Biochemist: A tyrosine stands out at this site, between a proline-bearing loop and an aspartate. It belongs to our target, the acyl carrier protein from Streptomyces bohaiensis.

The target sequence is: MNDQHAAATAGPSEDERAVQDWVLERLAAHLEVPVEQLPEDAVFTEVGLSSIRAVELVTEIEEQYDLELSPVLLYDHPSVLEVARRVTEARRGVAAGADG

The starting binder, a 64-residue minibinder, is: RRSRKERLLRKLREAAEILLRFIRRLENSSDDESEDEEIRRIIREDALELLAEWEFLQEQQEEQ

Predicted complex (target, then binder):
């Protein structure tokens, strides 16, 4: 029996962290501030992201990760962490379907 | 393959429609009119900004 444990639990947190970092950098670019000034879980409305810029950000995320995201998430407690979780979950659904 | 502009046009329209639908629901349940009025104004301004950007990008696409 070869039970090496799931060391492949390199886990959702690492993939999610990479998405979070990328999104945070894009958010900083839209706000024209250094990324170091933003909390890791920036809430879009609290940091002053306009509605147009928020929609642009969603579009950029969709292109980066080849996903479809509803703009509803922009109006229901939008934060970098919540977006990163949604993106990571969607990517895993697509990748799981491509296993062959 | 869909261009970035086409994705943005779609998302701007979808977001504006969400906001306009929300205003409509607030108008139908007007128990607290004073606070609802300010909220409706803010949401309407956001929706108008989204639609204005949509129109701007749409005009660029037609000039191609």
């Amino acid at each position: 029996m070869n039970d090496q444990h799931a060391a492949a639990t390199a886990g959702p947190s690492e993939d999610e962290r990479a998405v979070q970092d990328w999104v945070l950098e894009r958010l900083a670019a839209h706000l024209e501030v250094p990324v170091e000034q933003l909390p890791e879980d920036a809430v879009f409305t609290e940091v002053g992201l306009s509605s147009i810029r928020a929609v642009e950000l969603v579009t950029e995320i969709e292109e980066q990760y080849d996903l479809e995201l509803s703009p509803v998430l922009l109006y229901d407690h939008p934060s970098v962490l919540e977006v990163a979780r949604r993106v990571t979950e969607a990517r895993r659904g697509v990748a799981a379907g491509a296993d062959g | 393959r869909r261009s970035r502009k086409e994705r943005l046009l779609r998302k701007l329209r979808e977001a504006a429609e969400i906001l306009l639908r929300f205003i409509r629901r607030l108008e139908n349940s007007s128990d607290d009119e004073s606070e609802d009025e300010e909220i409706r104004r803010i949401i309407r301004e956001d929706a108008l900004e989204l639609l204005a950007e949509w129109e701007f990008l749409q005009e660029q696409q037609e000039e191609q």

How do they meet?

Structural biologist: The structures and binding effects we discuss are all inferred by computation, not observed. The binder's first helix runs from the target's acidic E62 and E63, past V55 and P71, to that tyrosine, Y75. Its second helix meets target S51 and I52.

Biochemist: Each design mutates the best design so far and is compared with it. How would A15->G, D46->N and E53->F change the interaction?

Structural biologist: They are predicted to weaken it greatly. Binder A15 rests on target P71, D46 hydrogen-bonds to target S51, and E53 lies against target I52. The variant has no reliable placement. Glycine removes a methyl and may loosen the helix, but any of these mutations could be responsible.

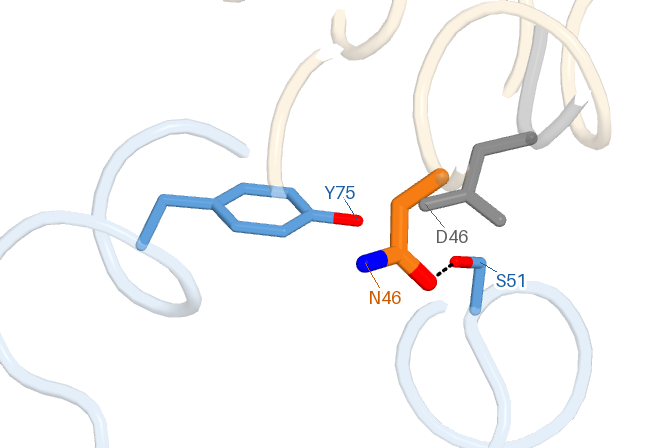
D46->N near target S51 and Y75, with the old side chain gray, the new one orange and target residues blue. Each close-up shows one of several predicted models, with close polar atoms joined by dashes; the text goes by what most predictions agree on, which may be fewer bonds.

Biochemist: What affinity change is expected for E14->Q, L50->A and E53->Q?

Structural biologist: A large predicted decrease. Binder E14 touches target P71, while L50 covers target S51 and I52. No convincing complex emerges. Glutamine at 53 should ease repulsion from target E56, but alanine at 50 may give up too much nonpolar surface.

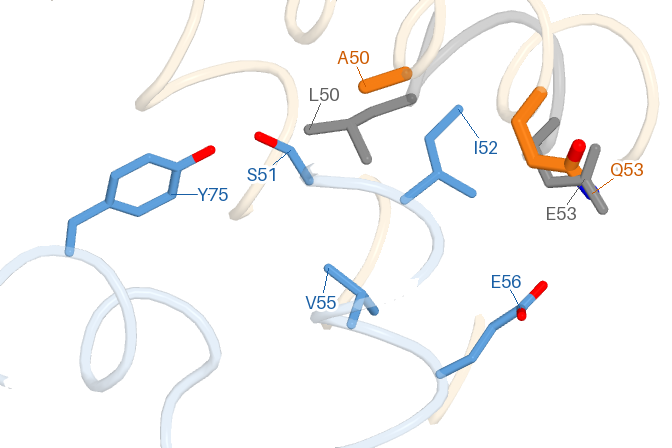
L50->A and E53->Q with target S51, I52, V55 and E56.

Biochemist: What is the effect of L12->F, A15->R and L50->M?

Structural biologist: Negative, and strongly so in the prediction. The original residues sit against target V55, P71 and I52, respectively. The variant's position is uncertain, though a long, charged arginine seems a poor substitute for a methyl facing proline.

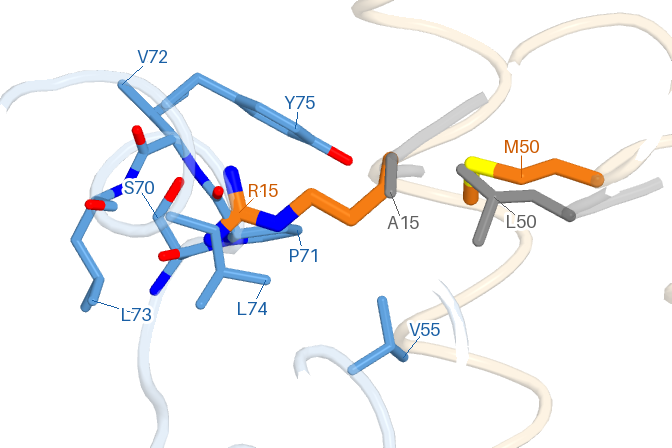
A15->R and L50->M, laid onto the earlier design's pose, near target V55, P71 and Y75.

Biochemist: Are S3->I, R4->Y and R7->M likely to harm binding?

Structural biologist: Yes, severe harm is predicted. Binder S3 only grazes the target, but R4 and R7 form salt bridges with target E63 and E62. The variant finds no dependable pose, perhaps because it removes both positive charges facing that acidic patch.

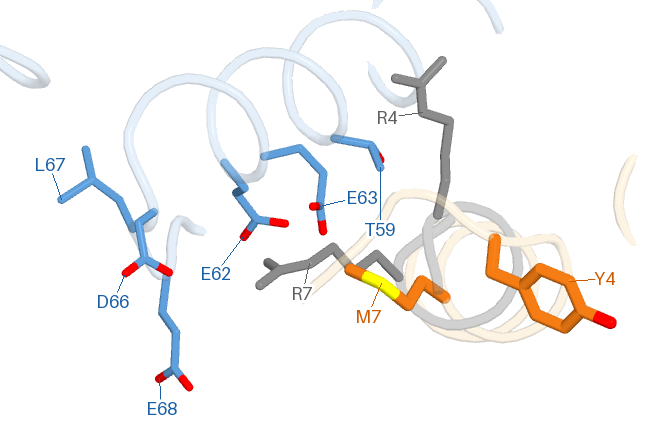
R7->M and R4->Y beside target T59, E62 and E63.

Biochemist: Is binding enhanced by L8->E, I18->K and L50->A?

Structural biologist: No, predicted binding is greatly diminished. Binder L8 lies on target V55 and E56, I18 on target P71 and V72, and L50 on target S51 and I52. I can't place the variant confidently, but charging or trimming these side chains plausibly strips away hydrophobic packing.

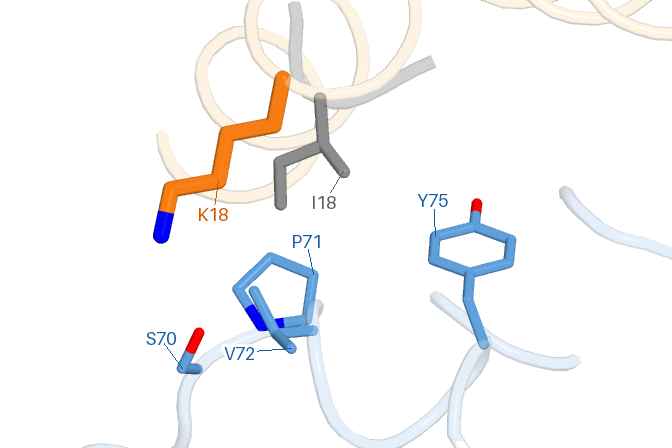
I18->K, laid onto the earlier design's pose, near target P71, V72 and Y75.

Biochemist: How would R2->S, I18->E and E53->D alter the interaction?

Structural biologist: The models say it would weaken sharply. Binder R2 has no lasting contact, whereas I18 and E53 both lean on nonpolar target residues. Again there is no trustworthy pose. Either charge at 18 has now accompanied a loss, suggesting that target P71 and V72 prefer a hydrophobic neighbor.

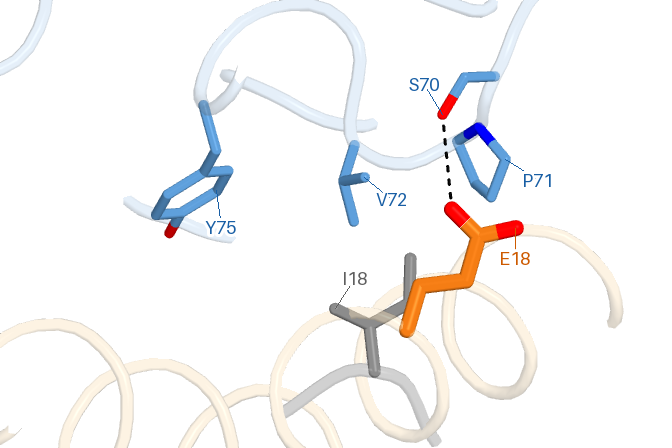
I18->E near target P71, V72 and Y75.

Biochemist: What do you expect for affinity with E6->A, R7->Y and F22->R?

Structural biologist: A predicted increase. Binder Y7 trades arginine's salt bridge with target E62 for a hydrogen bond, and packs against target T59 and E62. R22 pairs with target D76, where phenylalanine made no steady contact. A6 stays clear.

Elsewhere, binder L19 gains target V72, and D46 moves its hydrogen bond from target S51 to Y75. Some packing is lost, by R4 on target E63 and L8 on target V55. The ring and the new charge pair may both help. This becomes the best design so far.

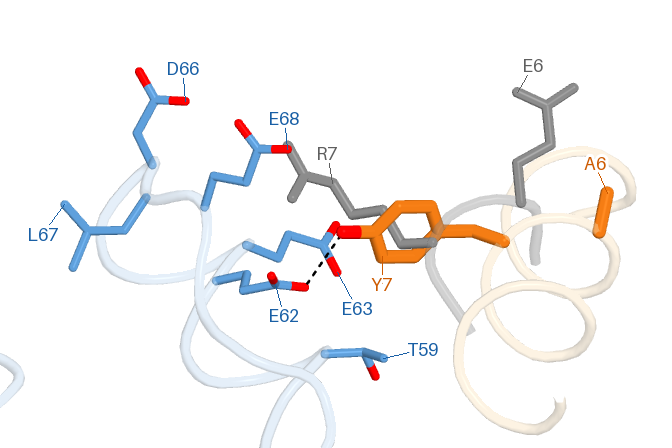
R7->Y and E6->A near target T59, E62 and E63.

Biochemist: Your verdict on L8->E, L19->W and D46->Y?

Structural biologist: Negative, with a large predicted loss. Binder L8 touches target E56, and L19 and D46 both meet target Y75. With no credible pose, I can only infer that glutamate repels E56, or that the bulky rings crowd Y75.

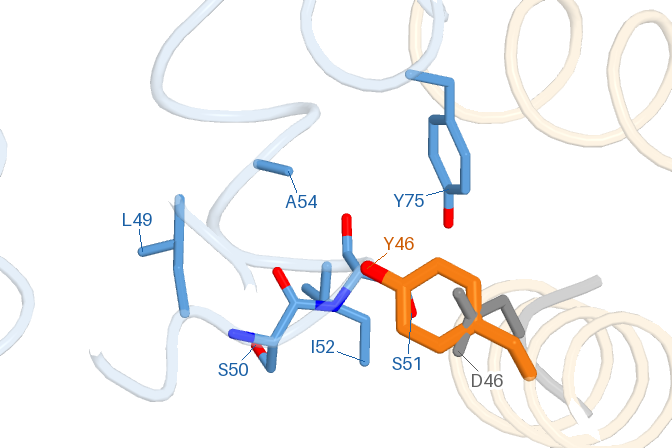
D46->Y, laid onto the earlier design's pose, near target S51, I52 and Y75.

Biochemist: Would K11->P with D46->E be harmful?

Structural biologist: Yes, very harmful by prediction. Binder K11 packs on target T59 and P71, forms a salt bridge with target E62 and hydrogen-bonds to the target's L69 backbone. The variant has no settled placement. Proline lacks the amine and tends to break helices, while the longer acid at 46 may misalign the bond to target Y75.

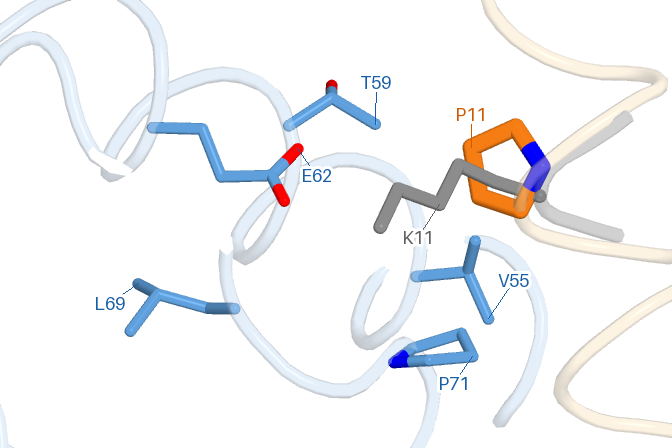
K11->P, laid onto the earlier design's pose, with target T59, E62, L69 and P71.

Biochemist: Do E33->S and I43->F enhance binding?

Structural biologist: Yes, it is predicted to be enhanced. Binder I43 had no steady contact, but F43 reaches target Y75 from the second helix. Loop position 33 stays off the target. The aromatic packing is the likelier cause, though it isn't isolated. Both mutations carry forward.

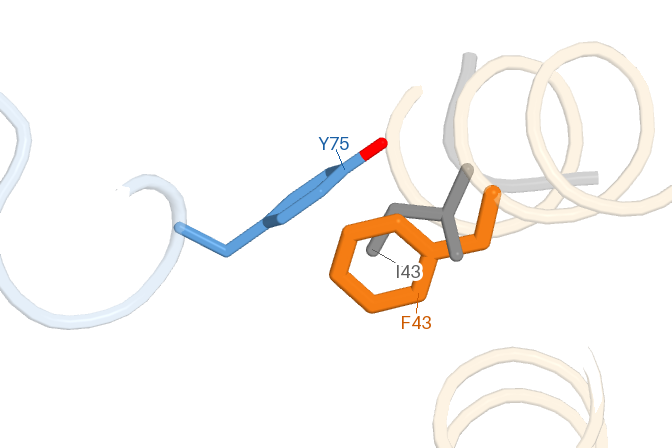
I43->F beside target Y75.

Biochemist: How would Y7->L, E14->I and F43->V change things?

Structural biologist: They would weaken the modelled interaction considerably. Binder L7 keeps target T59 but loses E62, having no hydroxyl to offer. V43 no longer reaches target Y75, while I14 still touches target P71. Binder K11 also loses target T59 and its backbone hydrogen bond. L50 gains target V55, which apparently doesn't compensate.

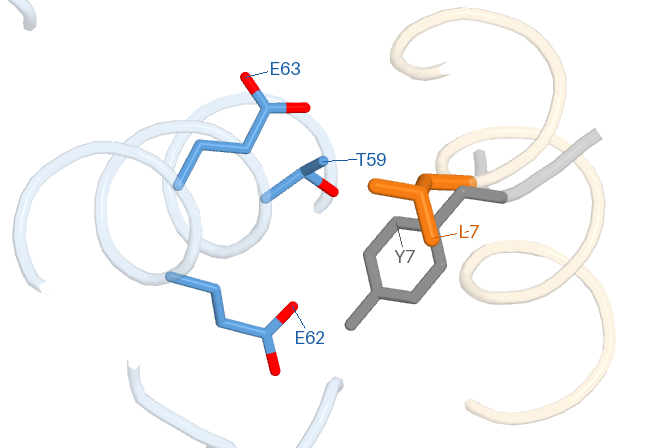
Y7->L near target T59, E62 and E63.

Biochemist: And the expected affinity change for L8->I, E49->D and E53->L?

Structural biologist: A steep predicted decrease. Before mutation, binder L8 meets target E56, E49 hydrogen-bonds to target S51, and E53 rests on target I52. No reliable complex remains. Isoleucine branches closer to the backbone and may fit poorly, but the contacts don't identify a cause.

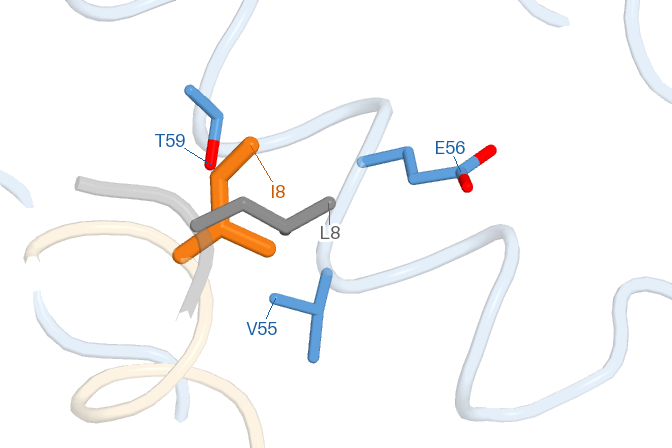
L8->I near target V55, E56 and T59.

Biochemist: R4->A, L12->M and F43->N?

Structural biologist: Negative, heavily so in the models. Binder A4 loses the salt bridge to target E63, and N43 merely brushes target Y75. M12 stays on target V55, which L8 regains. Both designs that remove the ring at 43 fare badly, consistent with that ring mattering.

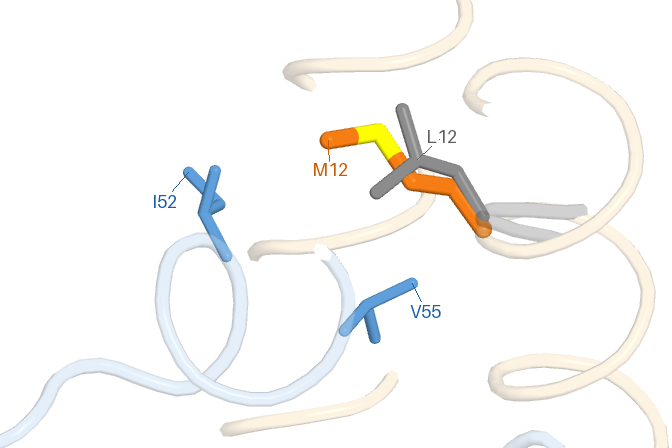
L12->M near target I52 and V55.

Biochemist: Are R1->S, E49->D and E55->R likely to do harm?

Structural biologist: No, they are predicted to be beneficial. The shorter binder D49 gives up the hydrogen bond to target S51 and only skims S51 and I52. Binder positions 1 and 55 make no steady contact before or after, so the contacts don't explain the gain. It does suggest that D49 alone wasn't behind the earlier loss. This is now the best design so far.

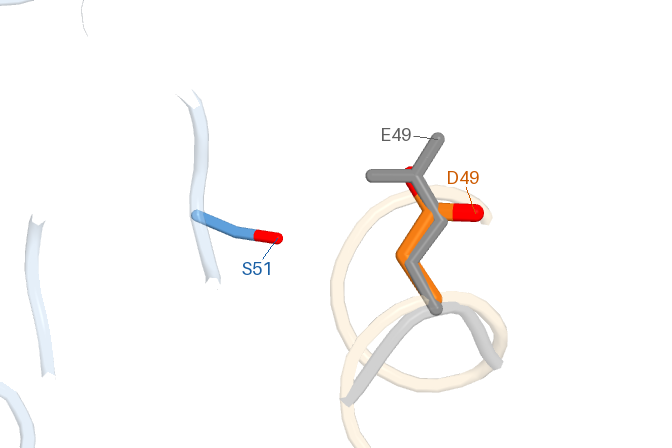
E49->D beside target S51.

Biochemist: Is binding improved by S3->P, R4->K and E59->R?

Structural biologist: No, predicted binding is essentially unaltered. Binder K4 doesn't hold arginine's salt bridge to target E63, and positions 3 and 59 stay off the target. That bridge seems dispensable here. These mutations aren't kept.

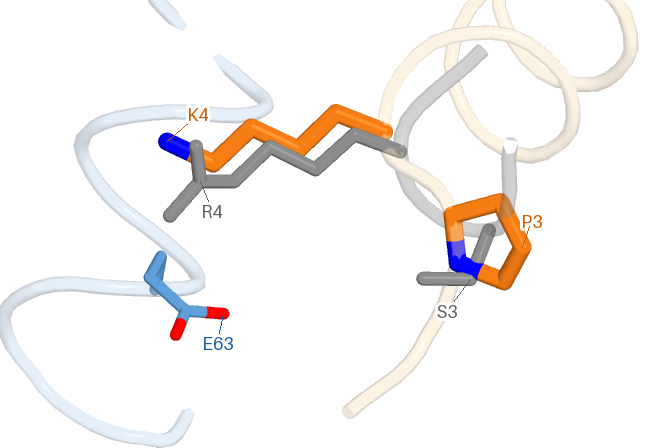
R4->K and S3->P near target E63.

Biochemist: What would R4->K, I23->V and L48->S do to the interaction?

Structural biologist: They likely wouldn't change it, the models suggest. This time binder K4 does pair with target E63, preserving the charge match. Positions 23 and 48 have no lasting target contact with either side chain. The best design so far stands.

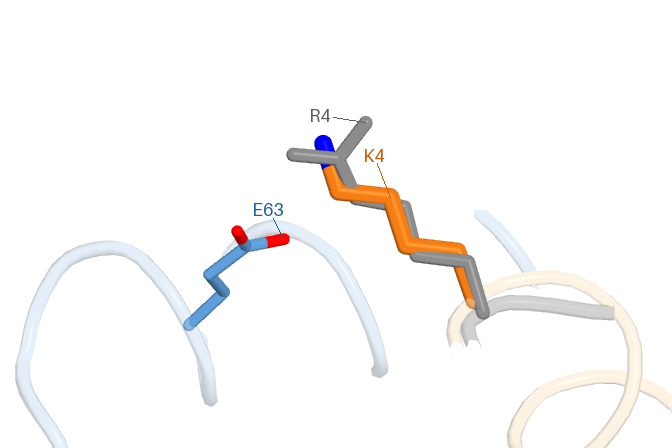
R4->K beside target E63.

Biochemist: What affinity change is expected from R4->K, E14->Q and L48->S?

Structural biologist: None to speak of is predicted, and they aren't adopted. Binder K4 again bridges to target E63, and S48 stays clear. Q14 lies on target P71 as glutamate did, so that contact probably doesn't need the charge.

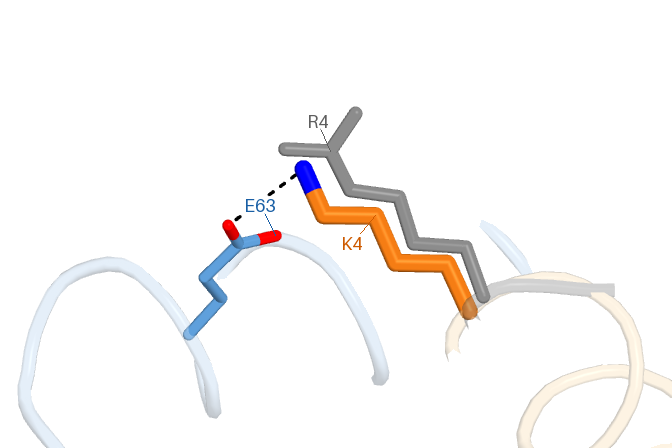
R4->K with target E63.

Biochemist: What about E37->Q and L48->S?

Structural biologist: Neutral, by prediction. Both sit on the binder's second helix without steady target contact before or after, which fits the lack of change. Neither is retained.

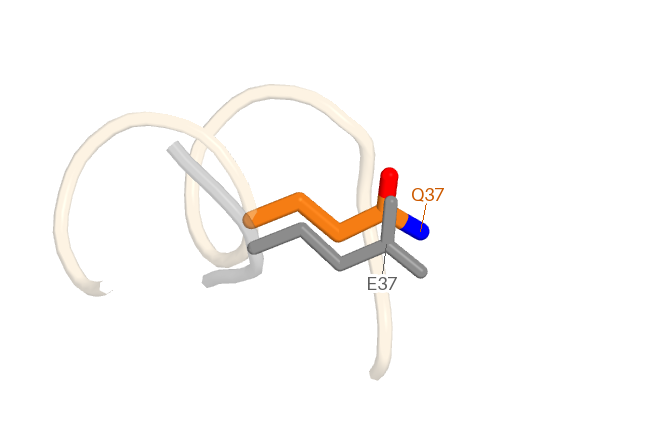
E37->Q, with no target residue close enough to be drawn.

Biochemist: Which design is best overall?

Structural biologist: The one combining R1->S, E6->A, R7->Y, F22->R, E33->S, I43->F, E49->D and E55->R. It is predicted to bind far better than the start, with a confidently modelled interface.

Its sequence is: SRSRKAYLLRKLREAAEILLRRIRRLENSSDDSSEDEEIRRIFREDALDLLAEWRFLQEQQEEQ

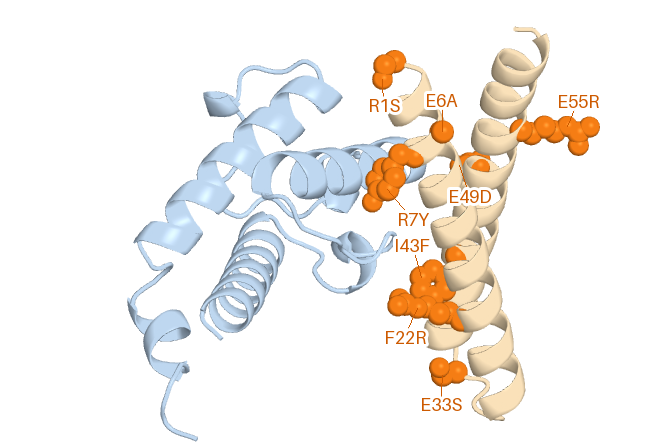
The final complex, with the target pale blue, the binder pale orange and side chains that differ from the start as orange spheres.

Biochemist: So what does this target want from a binder?

Structural biologist: The predictions favor a nonpolar middle with polar partners at each end, though mutations came in groups, so individual roles are inferred. Binder L12, A15, I18, L19 and L50 cover the target's V55, P71, V72, Y75 and I52, with position 15 staying small. Binder L8 and E53 rest on target E56 and I52.

At the acidic end, the models favor binder Y7 and K11 engaging target E62, with lysine also reaching the L69 backbone. At the other, they favor an aromatic ring at 43 and aspartate at 46 against target Y75, plus arginine at 22 for target D76. Position 4 tolerates lysine, 14 glutamine and 48 serine.

They argue against charges at binder 8 or 18, proline at 11, glycine or arginine at 15, bulky rings at 19 and 46, and smaller side chains at 43 or 50.